# Designing a minibinder against a bacterial acetyltransferase

A lysine near the C-terminus of this bacterial acetyltransferase sits between two helices of the starting minibinder, offering them a positive charge, a long aliphatic stem and a backbone to hydrogen-bond with. All structures and binding outcomes here are computed predictions, and none comes from an assay.

Target sequence: MKLIFEPLRSTMERAAFACGEPALDAYLHRQARQDMDRAFATVIAACAYTDPEKIVGYYTLNAASIPLTDIPEDARRKMPRYSSIPAVCLGRLAVSREHQGKHMGTLLLIDALARSCRTELAWAVFFVEAKHDRAGDFYRKMMFQPFQDRPNSFWMHRKQAEAIVAKLRG

Starting binder: SRVVDAAELEAQAELVILLQLNNPDTDLLEKLMKLLNSDDEDIRRRATDFFFRARREFIREHGPDAINDLKAFARYLNRALREEFQ

That lysine is target Lys167. From there, binder helix 1 runs across target Met142, Met143, Ile110, Leu107 and His103, and the binder's N-terminal loop lies along the target strand containing Leu3. Mutations always refer to the binder. Each design is built on and compared with the baseline, the best design up to that point.

## Design 1

Three mutations come together: p.Arg2Asn, p.Gln20Ile and p.Asn37Trp. Arg2 only grazes the target's first strand. Gln20 rests on target Met143 and hydrogen-bonds to Gln160, while Asn37 bonds to the backbone of target Lys167 and Arg169.

Next to the baseline, this variant is predicted to bind far worse, and it has no reliable pose. Replacing two hydrogen-bonding amides with hydrophobic groups is a plausible cause, though no single mutation can be blamed.

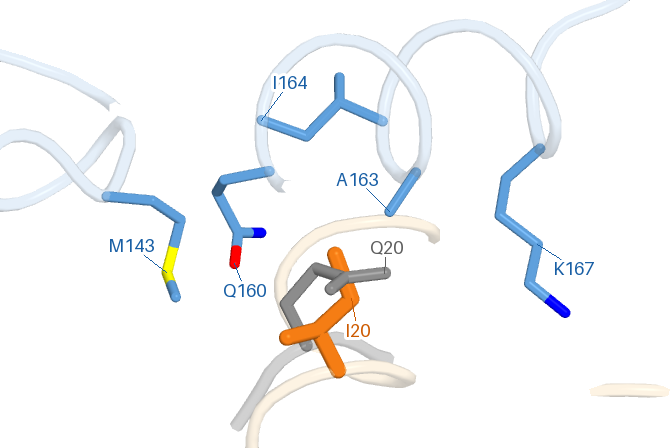
Binder p.Gln20Ile near target Met143, Gln160 and Lys167, with the old side chain gray, the new one orange and target residues blue. These views use one predicted model apiece and draw its polar contacts as dashes; the text goes by what most predictions agree on, which may be fewer bonds.

## Design 2

The mutation p.Glu10Phe replaces a helix 1 glutamate that lies against target His103.

Per the model, binding moves upward, and this design becomes the baseline. Phe10 keeps the His103 contact and reaches target Thr106, although binder Val16 loses touch with target Leu168. A flat, uncharged ring probably covers this patch better than a carboxylate does.

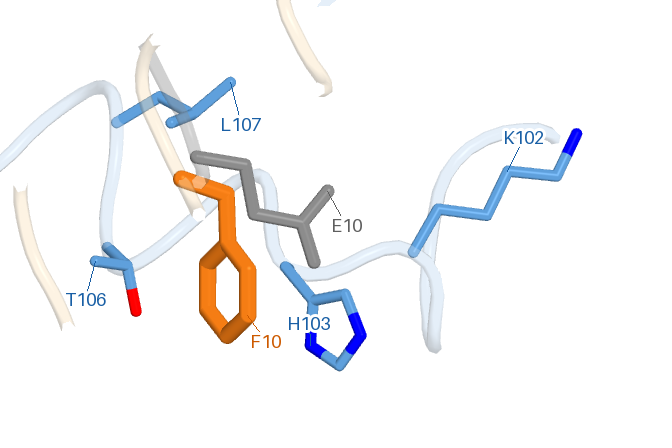
Binder p.Glu10Phe beside target His103, Thr106 and Leu107.

## Design 3

This design combines p.Glu14Leu, p.Glu30Leu and p.Arg44Ile. In the baseline, Glu14 and Glu30 form salt bridges with target Lys141 and Lys167, respectively, and Arg44 leans on target Arg169 despite their like charges.

The expectation is that the combination greatly weakens binding. None of the new side chains holds a steady target contact. Losing the salt bridges likely outweighs any relief from repulsion.

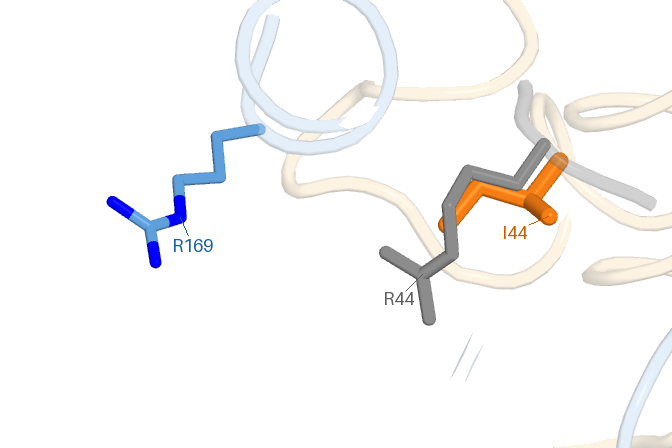
Binder p.Arg44Ile near target Arg169.

## Design 4

In helix 3, p.Arg55Glu reverses a positive charge that sits close to target Lys141.

The prediction flags a loss of affinity. Glu55 forms no salt bridge with the lysine and merely brushes target His103. The contacts do not explain the loss, but removing a like charge is evidently no guarantee of a gain.

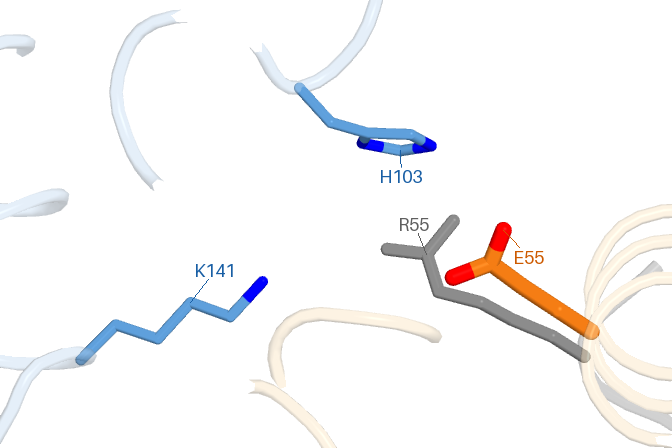
Binder p.Arg55Glu with target His103 and Lys141.

## Design 5

The mutation p.Ile17Thr alters a helix 1 residue that nestles against target Met142 and Met143.

Compared with the baseline, the variant is predicted to bind less well. Thr17 still touches both methionines, but it is smaller and brings a hydroxyl to a greasy surface, which probably makes the same contacts worth less.

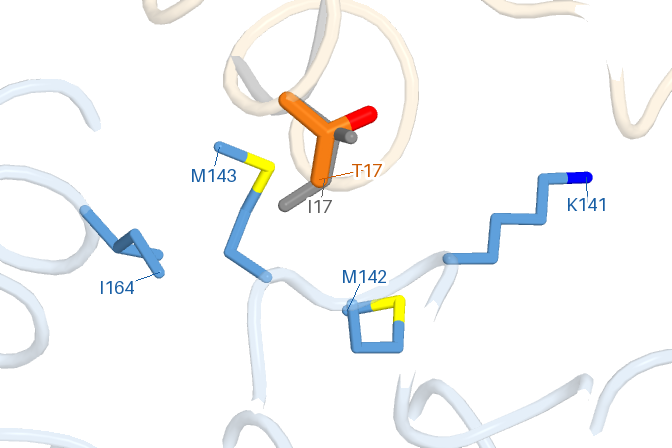
Binder p.Ile17Thr beside target Met142, Met143 and Ile164.

## Design 6

Here p.Phe10Trp accompanies p.Glu14Asp and p.Leu70Tyr. Phe10 covers target His103 and Thr106, Glu14 pairs with target Lys141, and Leu70 lies against that same lysine.

Modelled binding falls sharply. Trp10 hydrogen-bonds to His103 but leaves Thr106, the shorter Asp14 loses the salt bridge, and Tyr70 stays on Lys141. Binder Ile17 also slips off target Met143. Keeping a residue's chemical class may not suffice when its reach changes.

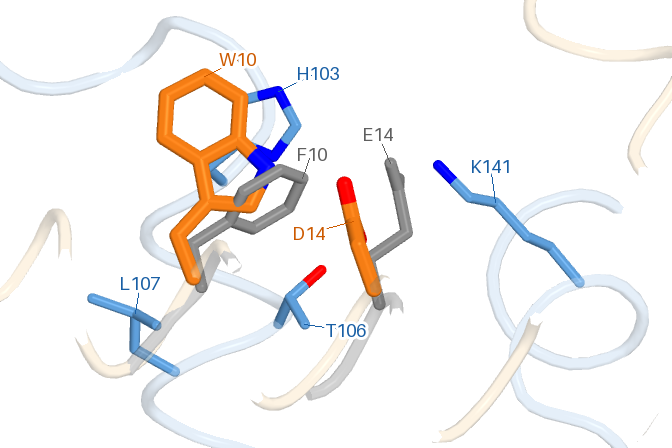
Binder p.Phe10Trp and p.Glu14Asp with target His103, Thr106 and Lys141.

## Design 7

The mutation p.Ser38Thr adds a methyl group to a loop residue whose backbone hydrogen-bonds to target Arg169.

Binding is expected to be about unchanged, and the baseline stays. Thr38 makes the same bond, as suits an interaction that does not use the side chain.

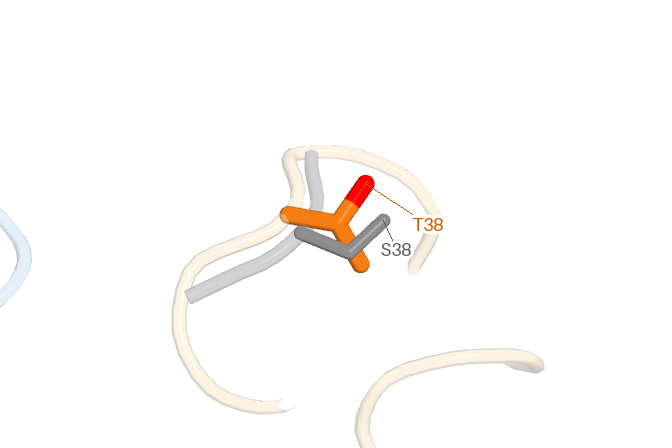
Binder p.Ser38Thr, with no target residue near enough to draw.

## Design 8

The mutations are p.Arg44Lys, p.Arg55Phe and p.Ile67Met. Arg44 rests on target Arg169, Arg55 is near target Lys141, and Ile67 just reaches that lysine.

The model flags weaker binding. Lys44 has no steady contact, Phe55 settles on target His103, and Met67 remains marginal. Binder Val16 and Met33 gain packing, but binder Asn37 and Ser38 lose their hydrogen bonds to target Arg169, which may be the greater cost.

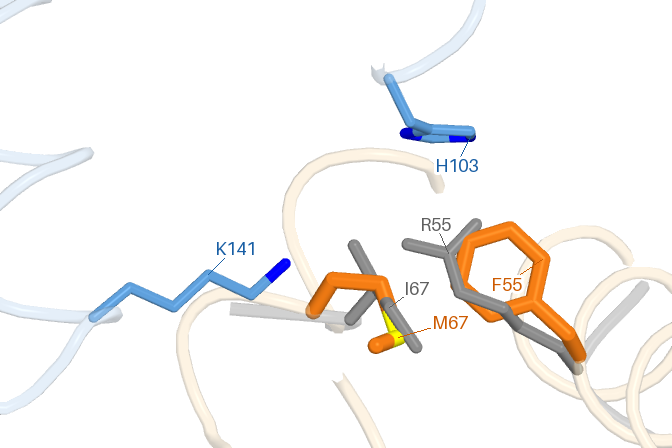
Binder p.Arg55Phe and p.Ile67Met with target His103 and Lys141.

## Design 9

This design carries p.Asp5Glu, p.Leu19Phe and p.Asn37Ser. Asp5 skims target Met1 and Lys2, Leu19 skims target Lys167, and Asn37 bonds to the backbone of target Lys167 and Arg169.

Against the baseline, predicted binding is much poorer. Glu5 gains a hydrogen bond to the Met1 backbone and Phe19 lies on Lys167. Ser37, however, only grazes target Gly170, and binder Ser38 releases Arg169. Serine may be too short to stand in for the asparagine.

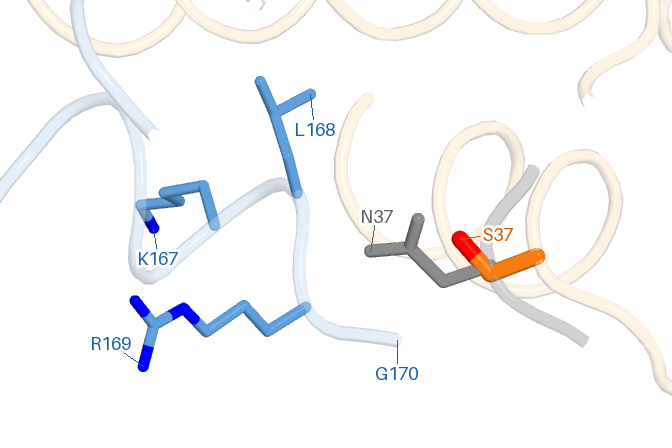
Binder p.Asn37Ser near target Lys167, Arg169 and Gly170.

## Design 10

Here p.Leu9Met joins p.Met33Asp and p.Ile67Gln. Leu9 sits on target Leu107, while Met33 and Ile67 lightly touch target Lys167 and Lys141, respectively.

Per the model, binding drops steeply. Met9 extends to target Ile110 and Asp111, Asp33 forms a salt bridge with Lys167, and Gln67 stays peripheral. Yet binder Asn37 loses its hold on target Lys167 and Arg169, so the new contacts may come at the expense of a more useful anchor.

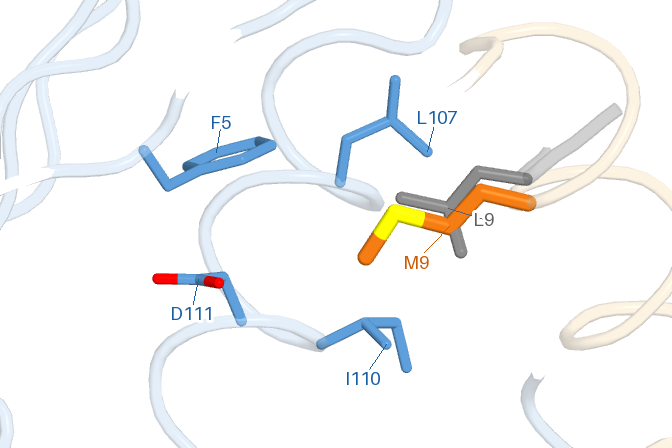
Binder p.Leu9Met with target Phe5, Leu107, Ile110 and Asp111.

## Design 11

The mutation p.Val4Asn changes a loop residue that pairs backbone to backbone with target Leu3 and packs against Leu3 and Phe5.

This is expected to weaken binding. Asn4 keeps the backbone bond but loses the packing, suggesting that this spot needs a nonpolar side chain. Farther away, binder Val16 regains target Leu168, while the hydrogen bonds to target Arg169 disappear.

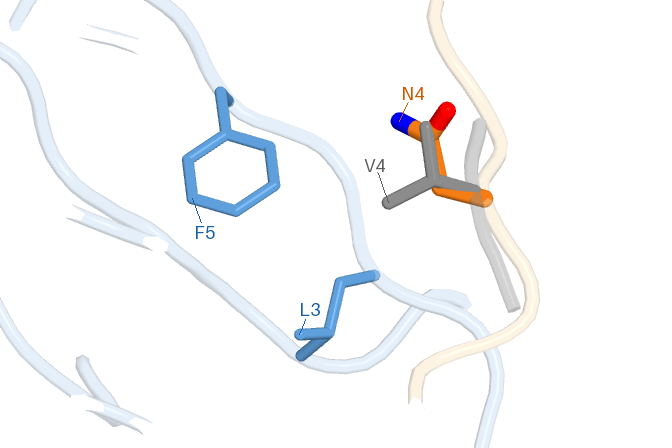
Binder p.Val4Asn beside target Leu3 and Phe5.

## Design 12

The mutations p.Ala13Glu, p.Arg55Asn and p.Ile67Asp arrive together. Ala13 fits against target Ile110, and Arg55 and Ile67 lie at the fringe near target Lys141.

The prediction flags a large affinity loss, with no trustworthy pose. Forcing a longer, charged side chain against Ile110 is a reasonable suspect, but the other mutations may contribute.

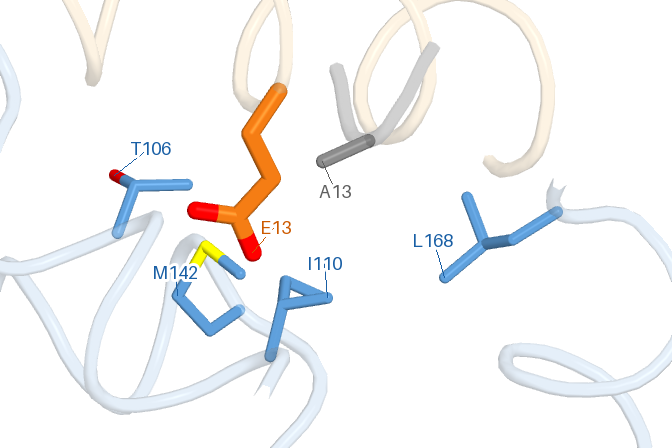
Binder p.Ala13Glu, laid onto the baseline's pose, with target Thr106, Ile110, Met142 and Leu168.

## Design 13

In the N-terminal loop, p.Val3Asp replaces a valine that touches target Lys2, Ile4 and Tyr49.

The variant is predicted to bind worse than the baseline. Asp3 retains only Tyr49 and makes no salt bridge with Lys2. Valine's branched, nonpolar shape seems to suit this strand surface better.

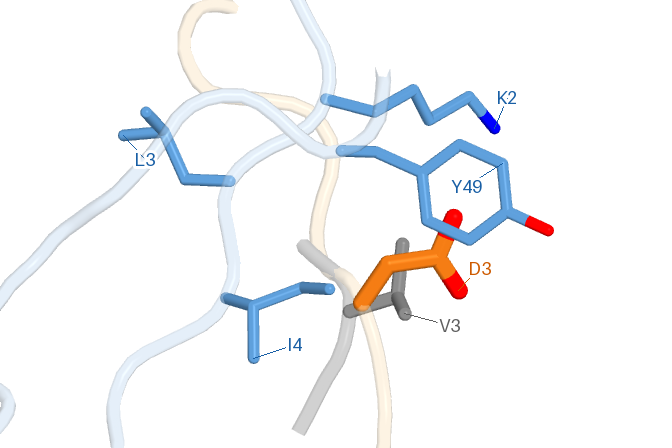
Binder p.Val3Asp with target Lys2, Ile4 and Tyr49.

## Design 14

This design combines p.Ala6Leu, p.Asp39Gly and p.Leu70Lys. Ala6 bonds through its backbone to target Met1 and touches Leu3, Asp39 grazes target Arg169, and Leu70 rests on target Lys141.

Computed binding falls a long way, and no pose is dependable. Lys70 could repel Lys141, and Gly39 could loosen its loop, but neither effect can be separated from the change at position 6.

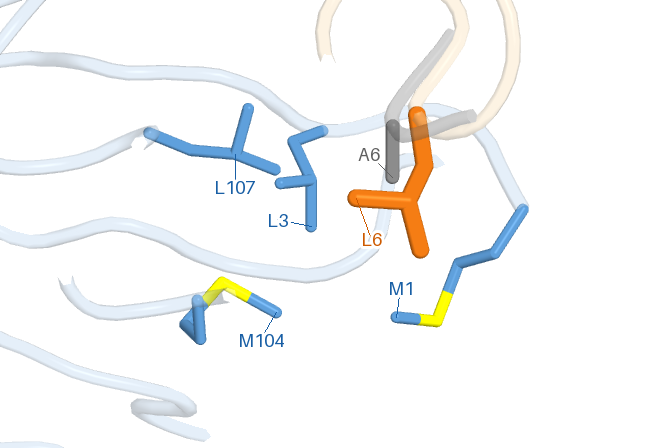
Binder p.Ala6Leu near target Met1, Leu3, Met104 and Leu107.

## Design 15

The mutation p.Phe10Leu puts an aliphatic side chain in place of the ring on target His103 and Thr106.

Binding is expected to weaken greatly. Leu10 touches both residues and target Leu107 too, so the contacts alone do not explain the drop. Hydrophobicity is apparently not enough, and the flat phenyl face against the histidine may be what counts.

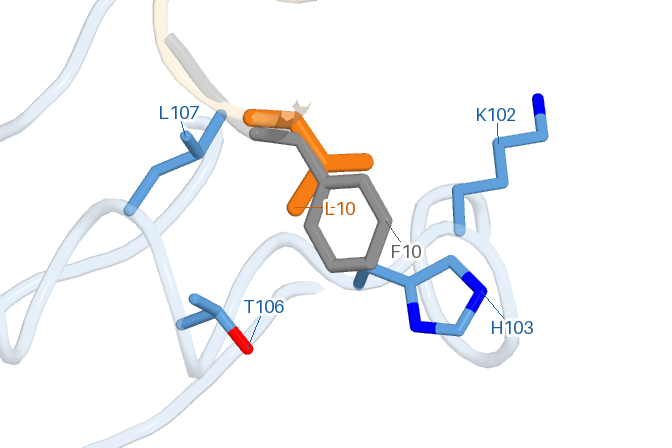
Binder p.Phe10Leu beside target His103, Thr106 and Leu107.

## Design 16

The mutations are p.Leu15Val, p.Val16Ala and p.Leu21Ser. Neither leucine has a steady target contact, while Val16 lies against target Ile164 and Lys167.

The model flags an affinity gain, and all three mutations enter the baseline. Ala16 keeps Lys167, Val15 stays clear of the target, and Ser21 brushes target Met143. Binder Ile17, Leu19 and Gln20 now pack on target Ile164, Lys167 and Ala163, respectively, although Gln20 leaves Met143 and binder Ser38 loses its bond to target Arg169. Less bulk may let helix 1 settle more snugly, but the credit belongs to the set.

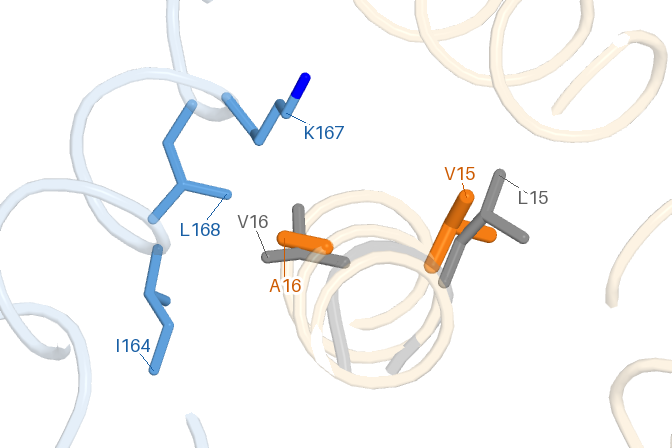
Binder p.Val16Ala and p.Leu15Val with target Ile164, Lys167 and Leu168.

## Design 17

Here p.Val3Tyr comes with p.Asp5Ile and p.Phe10Tyr. Val3 touches target Lys2, Ile4 and Tyr49, Asp5 skims target Met1 and Lys2, and Phe10 covers target His103 and Thr106.

Next to the new baseline, predicted binding is worse. Tyr3 loses Ile4, Ile5 remains marginal, Tyr10 adds target Leu107, and binder Met33 reaches target Leu168. A poorer fit at position 3 or the added hydroxyl at position 10 could be responsible.

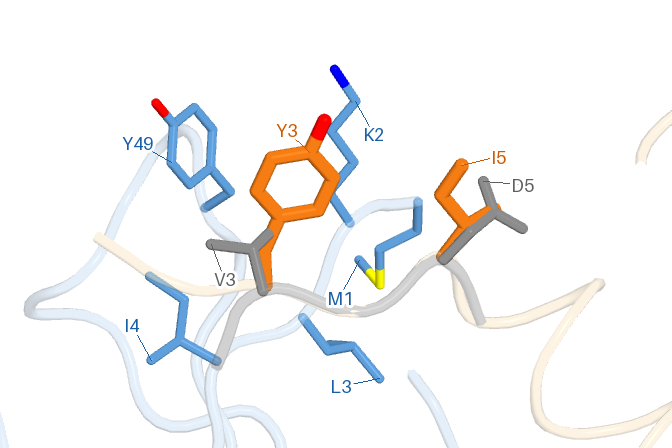
Binder p.Val3Tyr and p.Asp5Ile with target Met1, Lys2, Ile4 and Tyr49.

## Design 18

This design brings together p.Ala6Trp, p.Phe10Leu and p.Leu19Phe. Ala6 meets target Met1 and Leu3, Phe10 lies on target His103 and Thr106, and Leu19 rests on target Lys167.

Per the model, binding moves downward. Trp6 keeps the old contacts, spreads onto target Met104 and Leu107, and hydrogen-bonds to the backbone of target Lys102. Leu10 adds Leu107 and Phe19 stays on Lys167, but binder Glu30 loses its salt bridge to that lysine. Given design 15, Leu10 is a likely contributor, leaving the value of Trp6 unresolved.

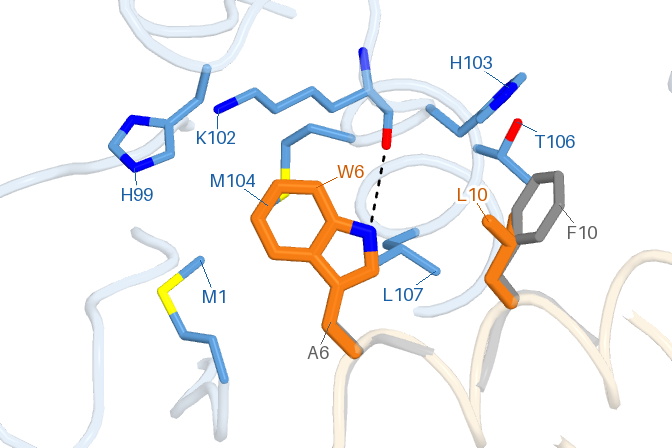
Binder p.Ala6Trp and p.Phe10Leu with target Met1, Leu3, Lys102, His103 and Leu107.

## What the target wants from a binder

Design 16 is the best overall, carrying p.Glu10Phe, p.Leu15Val, p.Val16Ala and p.Leu21Ser. It has a confidently modelled interface and is predicted to bind far better than the starting design.

Final binder: SRVVDAAELFAQAEVAILLQSNNPDTDLLEKLMKLLNSDDEDIRRRATDFFFRARREFIREHGPDAINDLKAFARYLNRALREEFQ

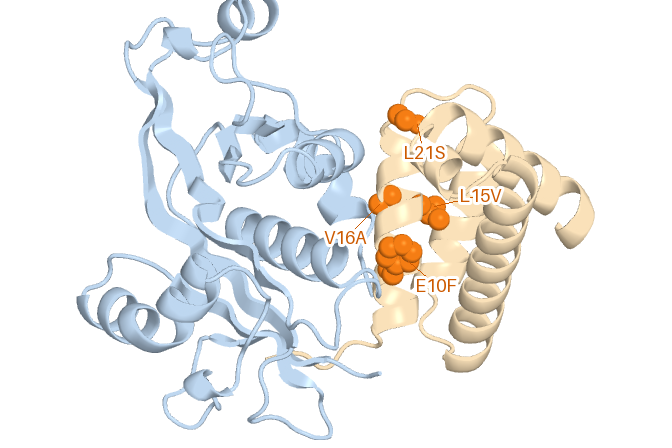
The final complex, with the target pale blue, the binder pale orange and the side chains that differ from the start as orange spheres.

The predictions favor a largely nonpolar face on binder helix 1, with phenylalanine at position 10 against target His103 and Thr106 and isoleucine at 17 against target Met142, Met143 and Ile164. Binder Leu9, Ala13 and Ala16 complete that face, though none is tested alone. Along the target's first strand, they favor valines at binder positions 3 and 4, with backbone hydrogen bonds from positions 4 and 6.

Polar anchors appear to secure the other end: binder Gln20 bonds to target Gln160, and binder Glu30 and Asn37 hold target Lys167. The evidence for keeping them comes only from combined mutations. Binder position 38 accepts serine or threonine.

The predictions disfavor the polar replacements tried at binder positions 3, 4 and 17, leucine at 10 and charge reversal at 55. They also argue against trading established hydrogen bonds or salt bridges for extra contact elsewhere.